Biochemist: The target is a predicted transcriptional regulator from Thermoleophilaceae, possibly just one domain of it.

Target sequence: MAAPKKELDFSGELQNAVMAAVWELGEAKVDDVRNLLPRRRRPAYNTVQTVMNRLVERGLLKRTRQGNAYVYSAKLAEAEYLARTIQTRLAGASPSARRAVLVNLVGELESDDLDELARYANRIRRARGKAGS

Starting minibinder: NEEDDEKFFKLVFRLVRLYEMSMEATDEESKKKVIKELEEALEEVEELIERFRERGDKEMVRVLKKLGRLARAMIEYLEEDLEQ

Structure prediction before any mutation:
Amino acid sequence: MAAPKKELDFSGELQNAVMAAVWELGEAKVDDVRNLLPRRRRPAYNTVQTVMNRLVERGLLKRTRQGNAYVYSAKLAEAEYLARTIQTRLAGASPSARRAVLVNLVGELESDDLDELARYANRIRRARGKAGS
Amino acid sequence: NEEDDEKFFKLVFRLVRLYEMSMEATDEESKKKVIKELEEALEEVEELIERFRERGDKEMVRVLKKLGRLARAMIEYLEEDLEQ
């Protein structure tokens, strides 16, 4: 057993930081990820490696051998990872609490996302109309 | 009822994923696939609107109508992008 687990959510904060680092780097070895973590509380190599291999087991990362080391890349886009995380947290909540949260979140979507998408579609439509003449 | 509430919960996250796919789709095949899934999600939105309307749940009907507008906007975006 290389390194014991430190506590119940060492992997929560560290896991998020590791995923963020891999999304930023695209492809990364353990040391590449470790070097992006805050220097003040930077975990040991084996701790980061354990988290990264756990993420492979969970299907969030993939790894390939490159010489004597593994290279990791993300299998999930950041937005999809966040959505799955939120969905899992809400699945454990009461039906009334889930509804209240979702009703509020949907109410906020009307503003920027819908307007931005509609404006973009209109721009494309106008550009194509002019080009086709 | 509790089944409709569960369907609403799942529908919201299905639309979140489809929104991301709409913004990230780059090739014609992936865009057409997302459109098909959005059309299926719209059918479920319309079904839930009717069920919550029958129950007098005006708040949920309003929320579901917003989700329907989002899905339609995503379809329009993808269809116009494909017409190049």

Structural biologist: All the structures and binding outcomes here are computational predictions, and none has been measured.

Biochemist: What happens with Y77V and E83W in the binder?

Structural biologist: Predicted binding is essentially unchanged. Tyr77 rests against the target's Tyr120, whereas the smaller valine only grazes its Leu117. Glu83 has no steady partner, but tryptophan there reaches target Arg128. A loss and a gain may cancel. The starting design remains the baseline.

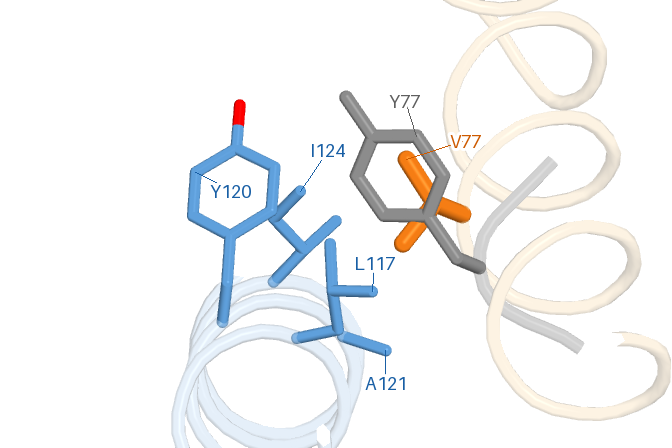
Y77V near target Leu117 and Tyr120, with the old side chain gray, the new one orange and target residues blue. Only one of the repeated predictions is pictured each time, with dashes for its possible hydrogen bonds; a bond that most other predictions lack is treated as absent in the text.

Biochemist: How about M60Q, L67F and E83D?

Structural biologist: This mutant comes out behind in the prediction. In the baseline, Met60 lies against target Arg99 and Leu67 against target Val106, while Glu83 is unengaged. The mutant cannot be placed reliably, so added polarity at 60 and extra bulk at 67 are only possible explanations.

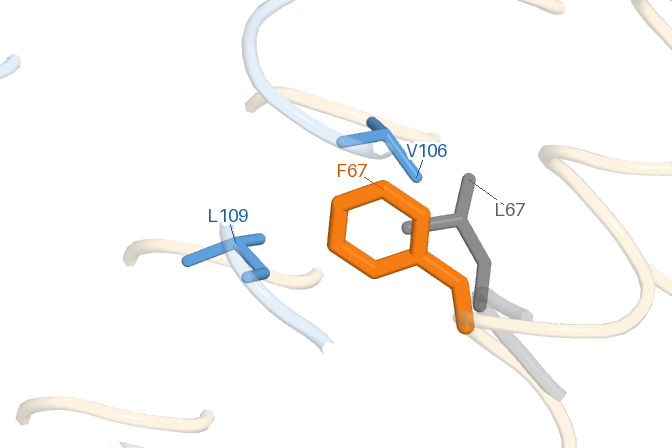
L67F beside target Val106 and Leu109, with the mutant laid onto the earlier design's pose.

Biochemist: And E20P with M60L?

Structural biologist: The pair is predicted to be tolerated, with no real gain. Pro20 keeps the glutamate's contact with target Ala79, and Leu60 meets target Arg99 as methionine does, suggesting that another sizeable nonpolar side chain can serve there. New contacts elsewhere, with target Glu80 and Leu117, bring no net benefit.

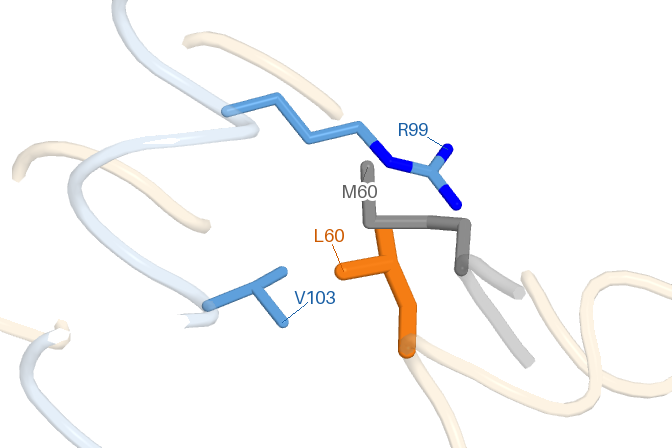
M60L beside target Arg99 and Val103.

Biochemist: What do F8Y and F13Y do?

Structural biologist: They are predicted to destabilize the complex. Both phenylalanines, on the binder's first helix, touch target Leu102, and Phe13 also meets the target's Ile86, Gln87 and Leu90. Burying a hydroxyl on this largely greasy surface could be costly, but the mutant has no trustworthy pose, and neither substitution can be singled out.

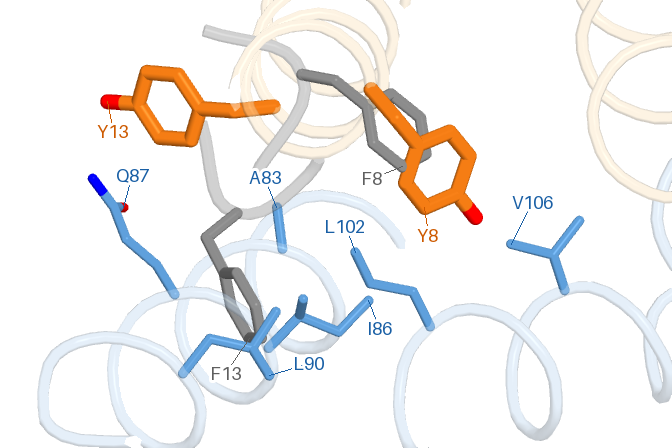
F13Y and F8Y with target Ile86, Gln87, Leu90 and Leu102.

Biochemist: What about E2R and E80P?

Structural biologist: Predicted binding stays about level. Binder position 2 has no lasting contact either way. In the third helix, Glu80 forms a salt bridge with target Arg125, which proline merely brushes, so that bridge seems dispensable.

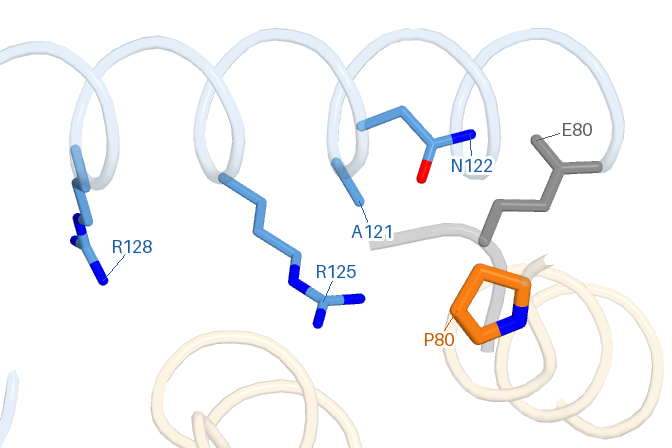
E80P near target Arg125 and Arg128.

Biochemist: Suppose the binder carries D5E, V12F and E24A.

Structural biologist: Predicted binding is improved, and this becomes the baseline. Glu5, longer than the unengaged aspartate, forms a salt bridge with target Arg99. Phe12 keeps valine's contact with target Leu102 and extends to Val106, although binder Phe9 loses touch with Leu102. Position 24 stays out of the interface. Charge pairing and fuller hydrophobic coverage may both help, but their shares cannot be separated.

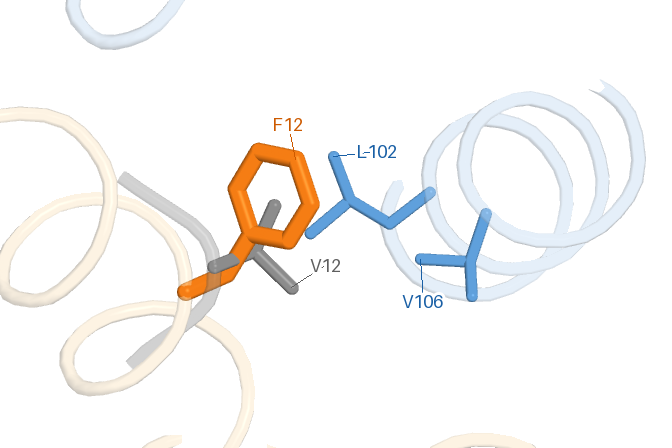
V12F beside target Leu102 and Val106.

Biochemist: On that baseline, how do F8W and E80Y fare?

Structural biologist: They come out roughly even in the prediction and are not kept. Trp8 retains target Leu102 and adds Arg99, while binder Phe9 regains Leu102. Tyr80 trades the salt bridge to target Arg125 for contact with Ile124. Larger rings evidently bring no automatic advantage.

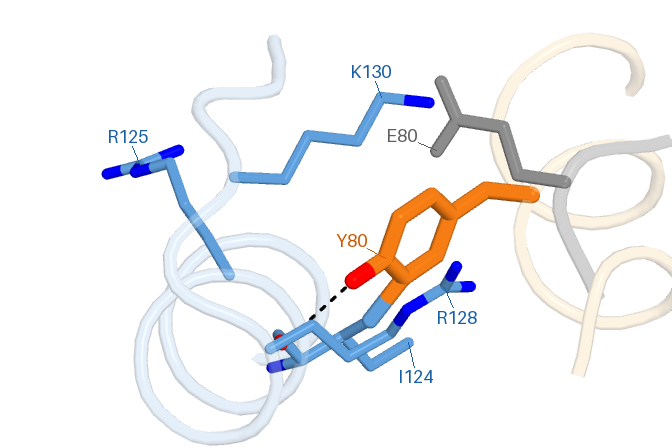
E80Y near target Ile124 and Arg125.

Biochemist: What does M60G do alone?

Structural biologist: Predicted binding is sharply reduced. Glycine removes the side chain that leans on target Arg99, and no dependable pose emerges. Since leucine is tolerated here, the likely problem is lost nonpolar bulk, a more flexible third helix, or both.

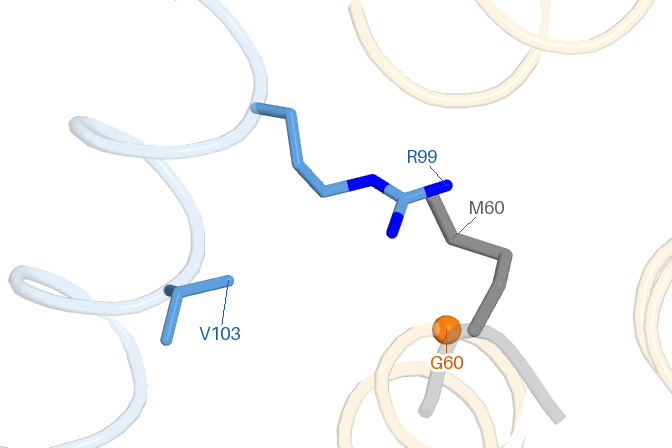
M60G beside target Arg99 and Val103.

Biochemist: And E20L by itself?

Structural biologist: It is predicted to be tolerated, with little effect, so the baseline stands. Leucine preserves the glutamate's contact with target Ala79 and also touches target Glu80. As with the proline mutant, the charge at binder position 20 appears unnecessary.

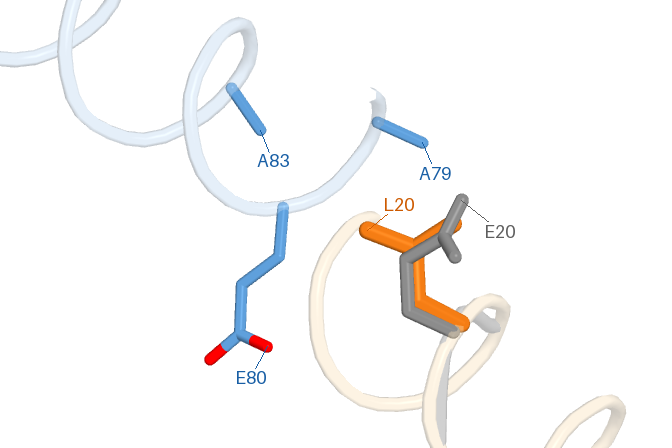
E20L near target Ala79 and Glu80, with the old binder laid onto the new pose.

Biochemist: What is the effect of Y77N?

Structural biologist: This mutant outperforms the baseline by a wide margin in silico and replaces it. Tyr77 by now only skims the target's Arg125 and Arg128, whereas Asn77 settles against its Asn122. Elsewhere, binder Tyr19 gains a hydrogen bond to the backbone of target Leu117 and contact with Ala121, and binder Phe9 recovers target Leu102. A compact polar residue may let the helices seat better. Size alone may not explain it, since valine gave no gain, albeit alongside E83W on an earlier baseline.

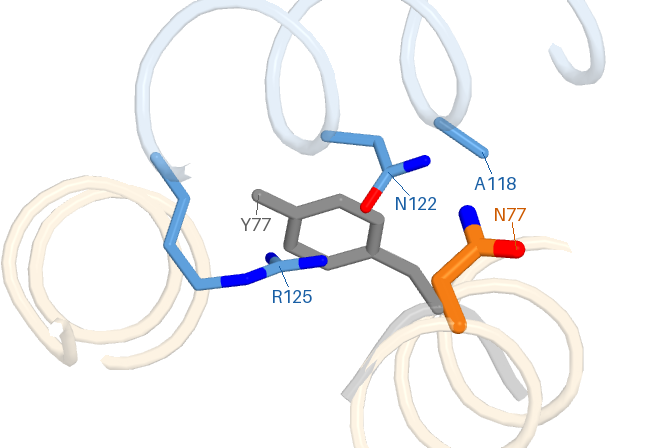
Y77N near target Asn122 and Arg125, with the old binder laid onto the new pose.

Biochemist: How does R17F do together with E20L?

Structural biologist: The combination is predicted to stabilize the complex, and both are carried forward. Arg17 hardly reaches target Glu80, while Phe17 lies against the target's Ala83 and Arg84. Leu20 turns marginal contacts with target Ala77 and Ala79 into firmer ones with Ala79 and Glu80. Alanines and the carbon stems of charged residues plausibly offer a nonpolar shelf. The earlier neutral E20L points toward Phe17, but the baseline has changed, so the two may cooperate.

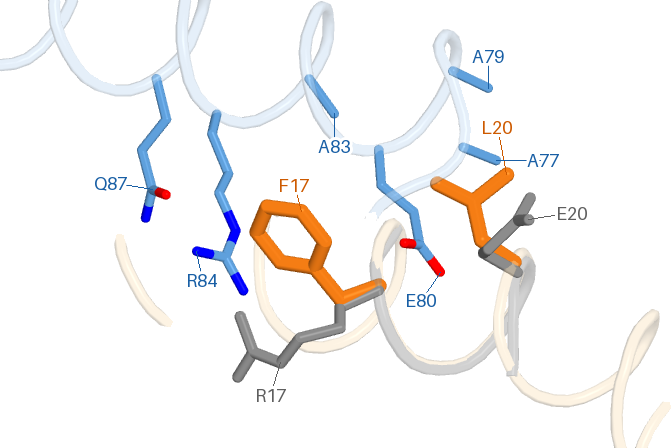
R17F and E20L with target Ala79, Glu80, Ala83 and Arg84.

Biochemist: What about M23E, T26N and R69N?

Structural biologist: They are predicted to be very damaging. Met23 nestles against the target's Tyr120, Ala121 and Ile124, and its backbone hydrogen-bonds to Arg128. Thr26, in a binder loop, touches target Arg128 and Gly129. Arg69 meets target Ser111 and Leu114 and forms a salt bridge with Asp115. None of the replacements holds a steady contact, and binder Tyr19 loses its hydrogen bond. Charge at a hydrophobic site and the missing bridge are both reasonable suspects.

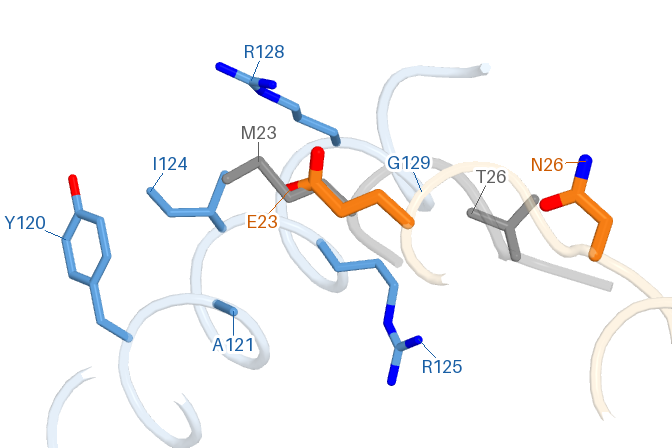
M23E and T26N near target Tyr120, Ile124, Arg128 and Gly129.

Biochemist: And S22Q with D81W?

Structural biologist: That mutant falls far behind in the prediction. Asp81 pairs with the target's Arg125 and Arg126, and Ser22 lightly touches its Ala121 and Arg125. Neither new residue engages the target, and binder Tyr19 and Met23 lose contacts too. Removing the acid beside the arginines probably hurts, though the longer glutamine could also disturb the fit.

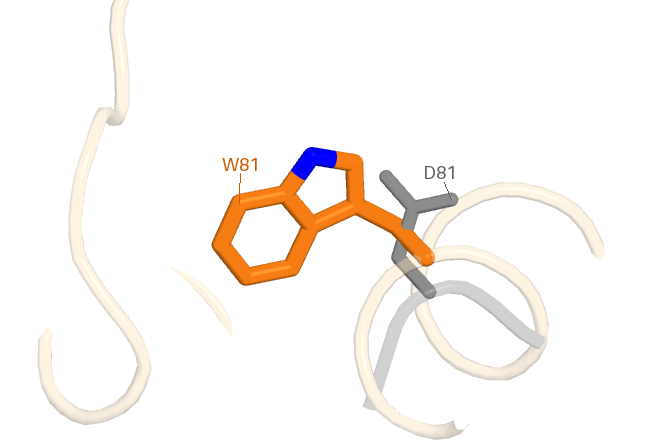
D81W with the old binder laid onto the new pose and no target residue close enough to draw.

Biochemist: What comes of F13N, S22V and K66F?

Structural biologist: The mutant underperforms badly in silico. Asn13 keeps target Gln87 but gives up Ile86 and Leu90. Phe66 still lies against target Val106 and Leu114 and touches Leu109, but cannot make lysine's hydrogen bonds to the backbone of Gly107 and Leu109. Val22 sits more firmly on target Ala121 than serine does, yet other binder residues lose hold of target Val103 and Val106. Lost hydrophobic burial and lost hydrogen bonds could each contribute.

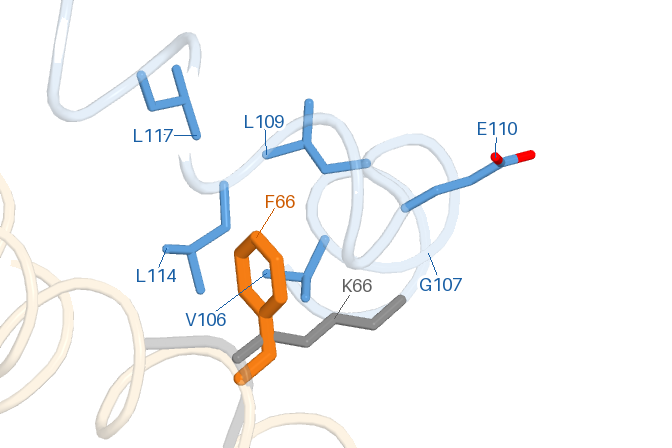
K66F among target Val106, Gly107, Leu109 and Leu114.

Biochemist: What does D27T do?

Structural biologist: Predicted binding is about the same, so it is not adopted. Neither aspartate nor threonine at this binder loop position has a consistent target partner, which probably explains the indifference.

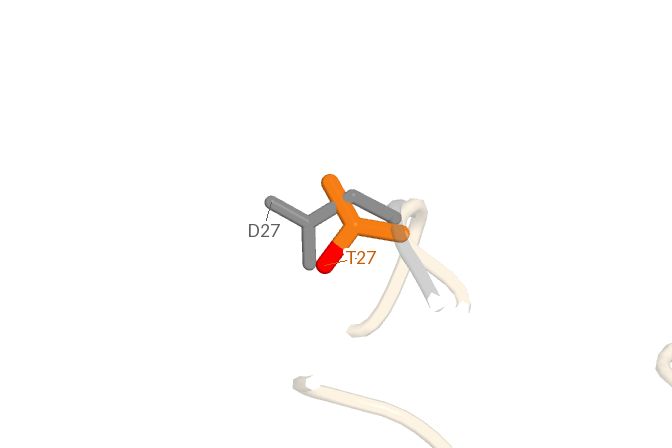
D27T, with no target residue close enough to draw.

Biochemist: And M21A?

Structural biologist: It is predicted to be tolerated, without advantage, and the baseline stays. This first-helix position makes no stable target contact as methionine or alanine, so its long side chain seems expendable.

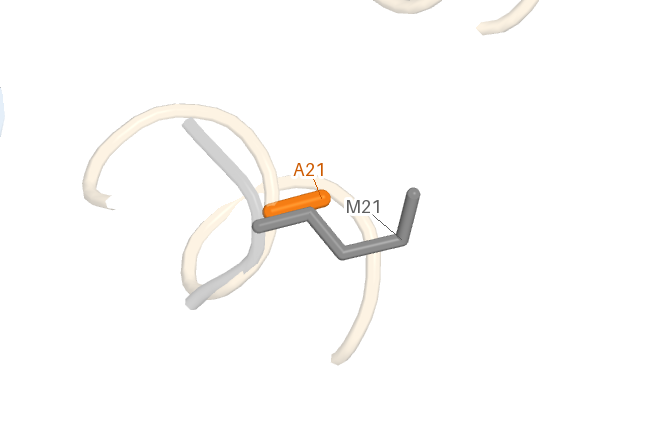
M21A, with no target residue near enough to show.

Biochemist: Which design is best overall?

Structural biologist: The one carrying D5E, V12F, R17F, E20L, E24A and Y77N. It comes out far ahead of the start in the prediction, with a confidently modelled interface.

Final sequence: NEEDEEKFFKLFFRLVFLYLMSMAATDEESKKKVIKELEEALEEVEELIERFRERGDKEMVRVLKKLGRLARAMIENLEEDLEQ

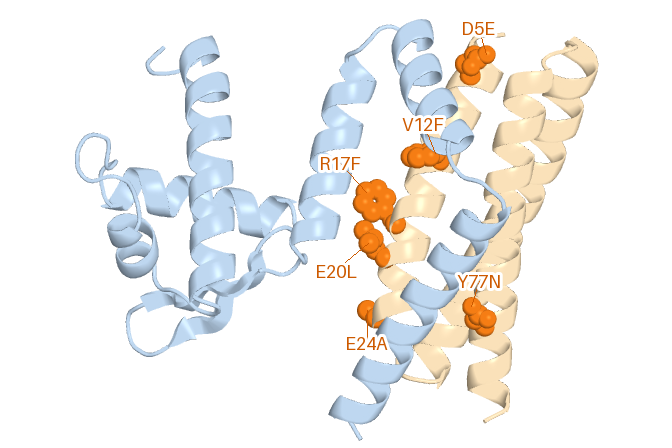
The whole final complex, with the target pale blue, the binder pale orange and side chains that differ from the start as orange spheres.

Biochemist: So what does this target want from a binder?

Structural biologist: The predictions favor a broad nonpolar face. The binder's Phe8, Phe9, Phe12 and Phe13 cover the target patch around Ile86, Leu90, Leu102 and Val106. Binder Phe17 and Leu20 extend that face toward target Ala79 and Ala83, and binder Met23 covers target Tyr120 and Ile124. From the third helix, Met60, Val63 and Leu67 gather around target Val103 and Val106.

Around that face, they favor matched polar groups: acids at binder positions 5, 6, 57 and 59 for target Arg98 and Arg99, Asp81 for target Arg125 and Arg126, and Arg69 for target Asp115. Binder Tyr19 and Lys66 hydrogen-bond to the target backbone. The clearest single gain is a compact asparagine at 77, against target Asn122.

They disfavor glycine at 60. On the less direct evidence of combined substitutions, they also argue against making the hydrophobic face more polar at 8, 13, 23 or 60, and against removing the charged side chains at 66, 69 and 81.